Biochemist: This site on a ComF family protein combines an exposed strand, greasy side chains and several arginines. How does an 87-residue minibinder satisfy such different chemistry at once?

The target is: MKDWLGRFKYRGDERLQLLFSGMFVSLFHRFLANQQWRAKDITLLTYVPLSSQRLEERGFNQAELFARGLGAAFRLPVVPLLERTRHTGKQSYKTREERIHDLRGVFVAEPSVVERLAADHHHIIIVDDVYTTGSTMNECARVIKEATPRSRVFSLTWAR

The starting binder is: LSFIFALREYDEDYVYIIFYIPVVHGGDTDTFVIYFKVPKTDEEEFEEEIEEIQEEVEELAEELQEAAEEGGDFEEVFEKIKKLAKQ

Structural biologist: Every structure and binding outcome here is a prediction, with no experiment behind it. Initially, the binder's first strand pairs with the target's exposed strand, while its first helix faces target Arg96, Arg99 and Arg104. Each step mutates the parent sequence, the best binder so far, and only improvements carry forward.

Biochemist: What comes of Ser2 to Glu with Phe5 to Arg?

Structural biologist: Predicted binding is greatly reduced. Phe5 nestles against target Met23, Phe24, Leu27 and Trp158. A charge probably suits that oily patch poorly, though the double mutant cannot be placed reliably.

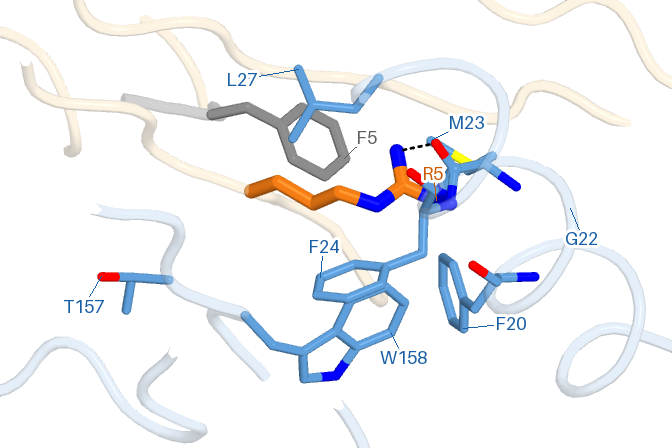
Phe5 to Arg near target Met23, Phe24, Leu27 and Trp158, with the old side chain gray, the new orange and target residues blue. Throughout, dashed lines are the polar contacts of just the one model drawn; the discussion ignores those that don't recur across predictions.

Biochemist: And Ser2 to Ala, Ile4 to Val and Leu7 to Ile?

Structural biologist: These improve predicted binding and enter the parent sequence. On the first strand, Val4 keeps the backbone hydrogen bond to target Ala159, and Ile7 still meets target Phe31 and Leu156. Ala2, like serine, hardly makes contact. The binder shifts, perhaps fitting better, but no mutation earns individual credit.

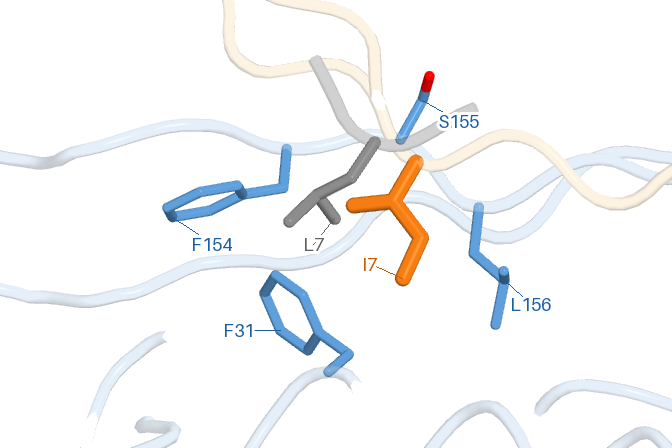
Leu7 to Ile beside target Phe31 and Leu156.

Biochemist: What about Ile7 to Pro, Ile34 to Tyr and Glu44 to Phe?

Structural biologist: Predicted binding is sharply reduced, with no dependable arrangement to inspect. Proline lacks a backbone NH and could distort the pairing strand. Still, the new aromatics might contribute, replacing residues near target Gly6 and Glu97.

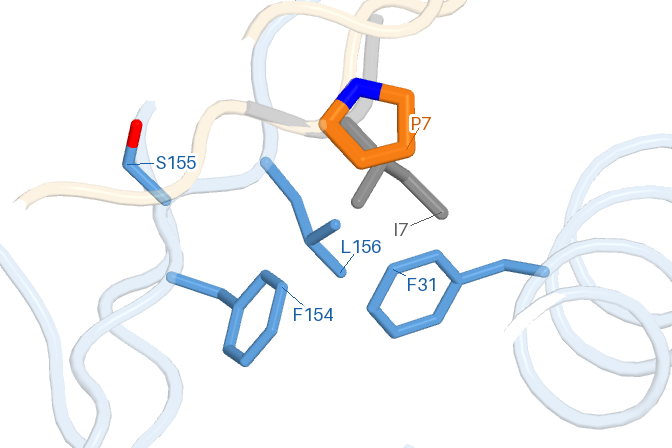
Ile7 to Pro near target Phe31 and Leu156.

Biochemist: Suppose Glu48 and Glu49 both go to Leu?

Structural biologist: That leaves predicted binding unchanged. On the first helix, position 48 loosens against target Arg96, and position 49 loses a faint contact with target Lys2. Neither carboxylate appears essential.

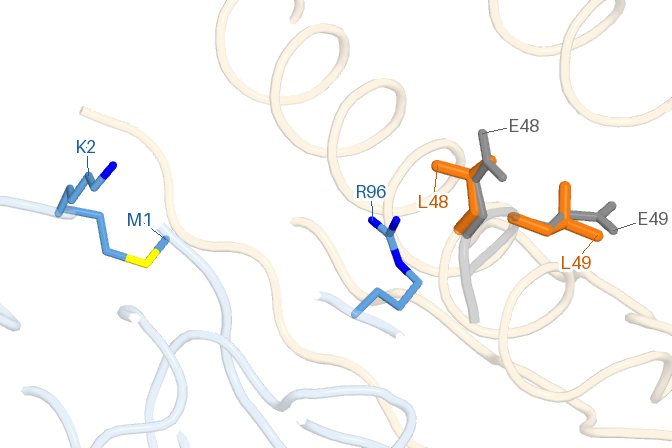
Glu48 to Leu and Glu49 to Leu with target Lys2 and Arg96.

Biochemist: How do Arg8 to Tyr, Tyr10 to Arg and Ala85 to Thr fare?

Structural biologist: Predicted binding is essentially unchanged. Tyr8 retains backbone pairing with target Ser155 and rests against it. Arg10 gives up tyrosine's packing and its pairing with target Val153, but hydrogen-bonds to target Asn138, so the changes may offset. Thr85 loses touch with target Trp4.

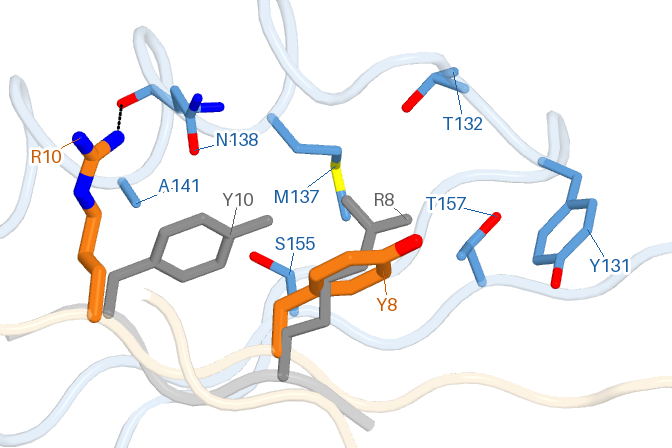
Arg8 to Tyr and Tyr10 to Arg among target Asn138, Ala141 and Ser155.

Biochemist: Then Ala2 to Asn, Ile7 to Thr and Phe32 to His?

Structural biologist: This step reduces predicted binding. Thr7 still reaches target Phe31 and Leu156, but its hydroxyl probably suits those nonpolar neighbours less well. Asn2 remains peripheral and His32 loses a glancing contact with target Phe8; either could share the blame.

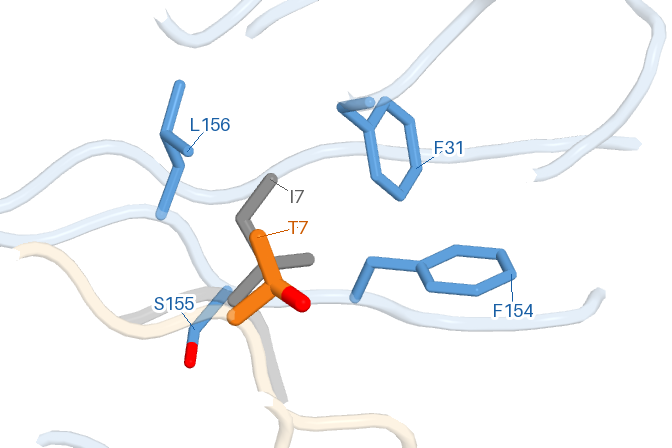
Ile7 to Thr beside target Phe31 and Leu156.

Biochemist: What follows Lys37 to Arg, Glu43 to Lys and Phe78 to Met?

Structural biologist: Predicted binding stays about level. Lys43 still leans on target Ile100 but forfeits the salt bridge to target Arg104, suggesting that bridge is dispensable. Arg37 and Met78 make no lasting contact.

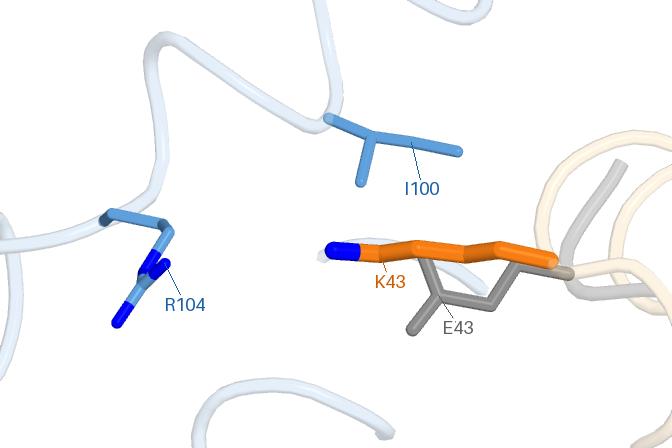
Glu43 to Lys with target Ile100 and Arg104.

Biochemist: And Ala6 to Leu, Ile34 to Leu and Phe46 to Leu?

Structural biologist: Together they reduce predicted binding. Leu6 keeps its backbone bond to target Thr157 and adds packing there, while the other leucines lose marginal contacts. The binder moves, separating its Glu47 from target Ile100, but the contacts offer no clear cause.

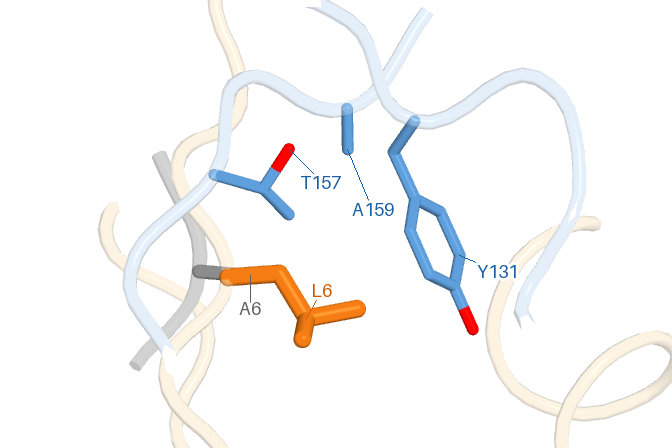
Ala6 to Leu near target Tyr131, Thr157 and Ala159.

Biochemist: What of Val33 to Ala, Glu43 to Gln and Glu51 to Met?

Structural biologist: Predicted binding is unchanged. Ala33 leaves target Phe8, and the replaced glutamates lose their bridges to target Arg96, Arg99 and Arg104. Binder Glu47 now pairs with target Arg96, possibly compensating.

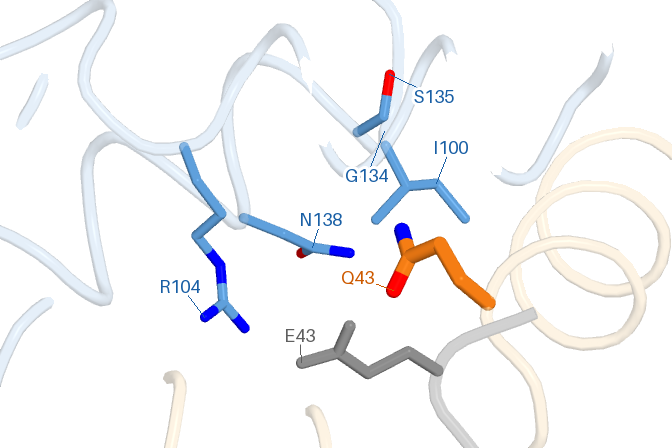
Glu43 to Gln near target Ile100 and Arg104.

Biochemist: How about Val4 to Leu with Tyr35 to Leu?

Structural biologist: There is little change in predicted binding. Leu4 adds packing against target Tyr131 and Ala159, and Leu35 forms a backbone bond with target Trp4. Losses elsewhere, including binder Tyr10's hydrogen bond to target Ser155, may cancel those gains.

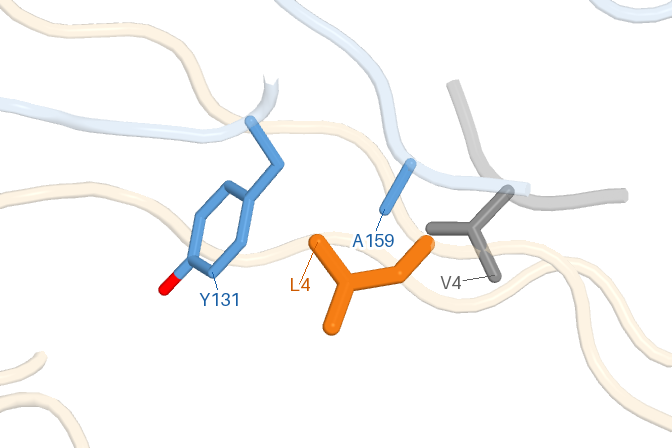
Val4 to Leu beside target Tyr131 and Ala159.

Biochemist: And Ala6 to Leu, now with Val33 to Arg and Glu62 to Asp?

Structural biologist: Predicted binding is improved, and all three join the parent sequence. On the third strand, Arg33 trades contact with target Phe8 for a hydrogen bond to target Asn34. On the first helix, Asp62 forms a salt bridge with target Arg160, where glutamate had no stable partner. Leu6 preserves pairing with target Thr157. Since it also appears in a losing step, its companions may make the difference.

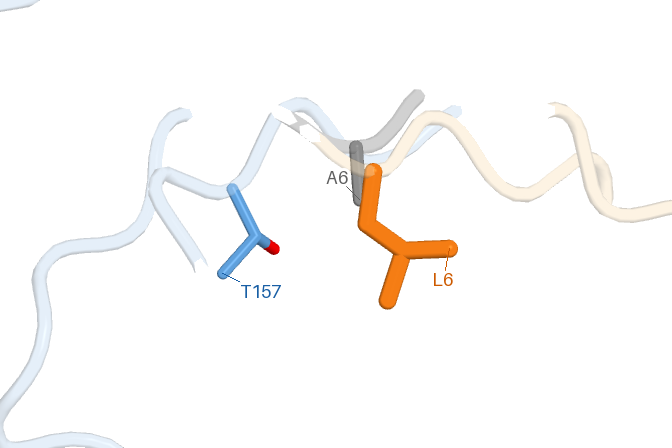
Ala6 to Leu beside target Thr157.

Biochemist: What do Phe46 to Leu and Ile50 to Gln do?

Structural biologist: They improve predicted binding, so both stay. Leu46 only grazes target Asn138, as phenylalanine does. Gln50 replaces an unengaged helix residue and hydrogen-bonds to that asparagine. Amides make good partners for each other, so this is the likelier contributor.

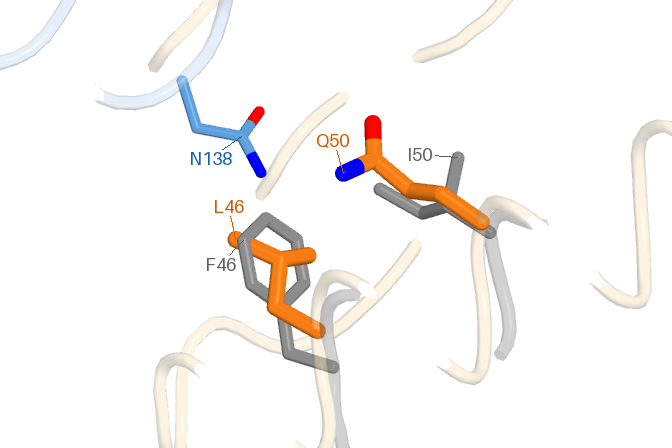
Phe46 to Leu and Ile50 to Gln around target Asn138.

Biochemist: Next, Glu47 to Ala, Glu48 to Arg and Ala61 to Gln?

Structural biologist: Here predicted binding is reduced. Ala47 cannot keep the salt bridge to target Arg99, and Arg48 puts positive charge beside target Arg96, probably a poor match. Gln61 and binder residues 2 and 4 also lose contacts with target Arg160.

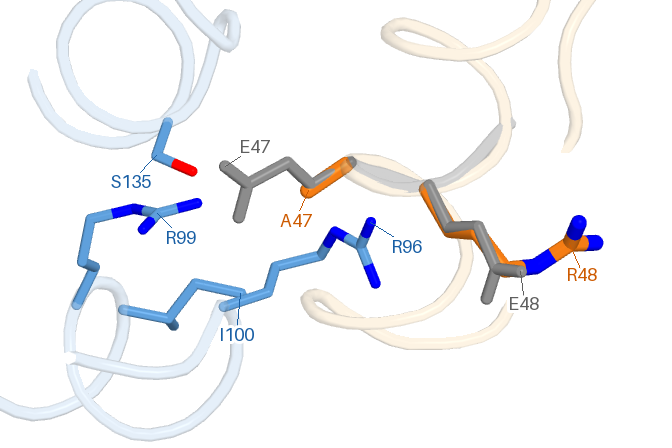
Glu47 to Ala and Glu48 to Arg near target Arg96 and Arg99.

Biochemist: And Ala2 to Val with Gln50 to Ala?

Structural biologist: The pair reduces predicted binding. Val2 loses a backbone hydrogen bond with target Arg160, and Ala50 loses the bond to target Asn138. Other binder residues take up that asparagine, apparently without making up the deficit. Either mutation could be responsible.

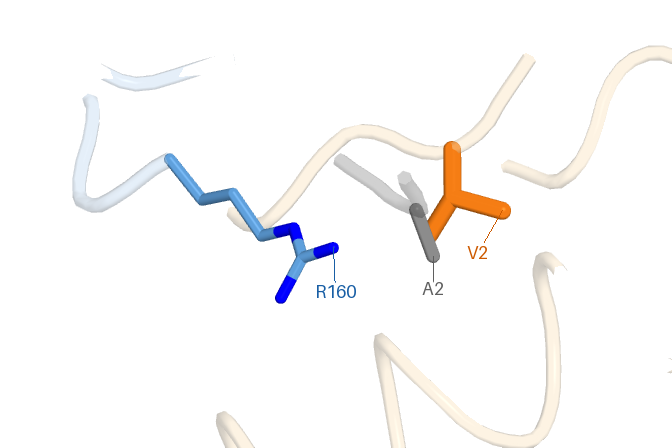
Ala2 to Val beside target Arg160.

Biochemist: What happens with Arg8 to Gln and Thr31 to Trp?

Structural biologist: Predicted binding is improved, giving a new parent sequence. Thr31 contacts only target Arg30, whereas tryptophan's broad ring spans target Ser26, Leu27 and Arg30, at the cost of a hydrogen bond. Gln8 maintains backbone pairing with target Ser155 while removing positive charge from an arginine-rich interface. Both could help.

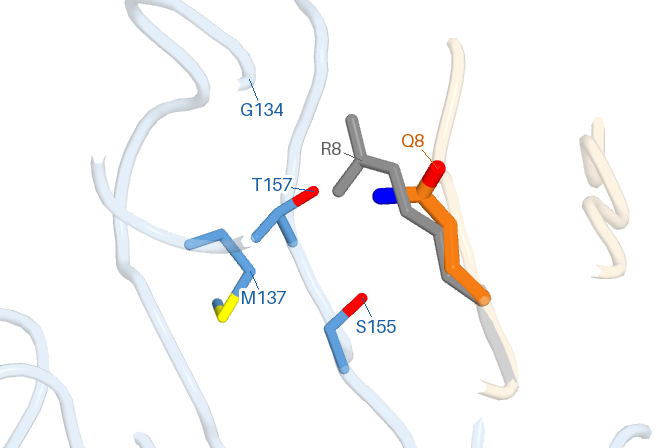
Arg8 to Gln among target Met137, Ser155 and Thr157.

Biochemist: And Ile7 to Val, Val24 to Ile and Gln65 to Glu?

Structural biologist: Predicted binding holds roughly steady. Val7 no longer reaches target Leu27 but retains target Phe31 and Leu156, which seems sufficient. Binder positions 24 and 65 remain unengaged.

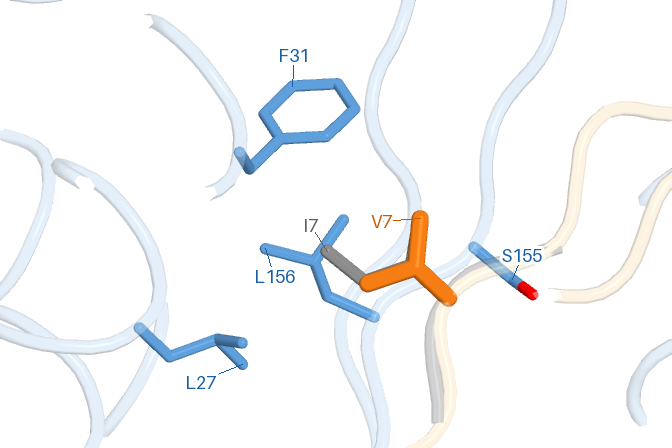
Ile7 to Val near target Leu27, Phe31 and Leu156.

Biochemist: Which design comes out best overall?

Structural biologist: The one completed by Gln8 and Trp31, which also carries Ala2, Val4, Leu6, Ile7, Arg33, Leu46, Gln50 and Asp62. Its predicted binding is greatly improved over the start, with a confidently modelled interface.

Its sequence is: LAFVFLIQEYDEDYVYIIFYIPVVHGGDTDWFRIYFKVPKTDEEELEEEQEEIQEEVEELADELQEAAEEGGDFEEVFEKIKKLAKQ

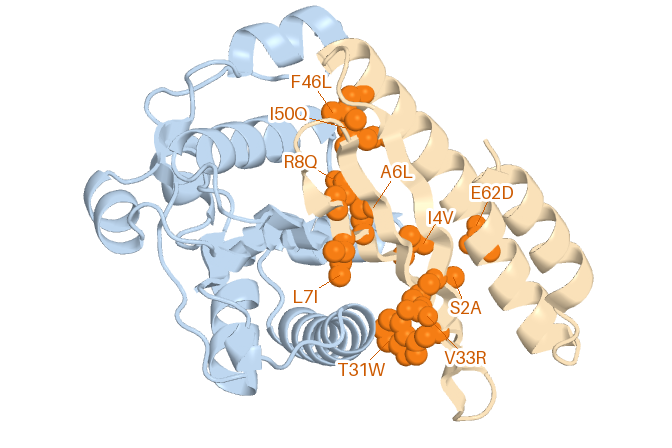
The final complex, with the target pale blue, the binder pale orange and side chains that differ from the start as orange spheres.

Biochemist: So what does this target want from a binder?

Structural biologist: The predictions favor a strand whose residues 4, 6, 8 and 10 pair through their backbones with target Ala159, Thr157, Ser155 and Val153. Side chains there can vary. The hydrophobic face looks choosier, with binder Phe3 and Phe5 against target Met23 and Trp158, and Ile or Val at position 7.

Around that core, the favored design has a large aromatic at 31, a hydrogen-bond donor at 33, an amide at 50, and acids at 47 and 62 facing target arginines. These preferences are inferred from grouped mutations. The predictions argue against charge at 5, proline or a polar side chain at 7, and turning the acidic 47–48 pair basic.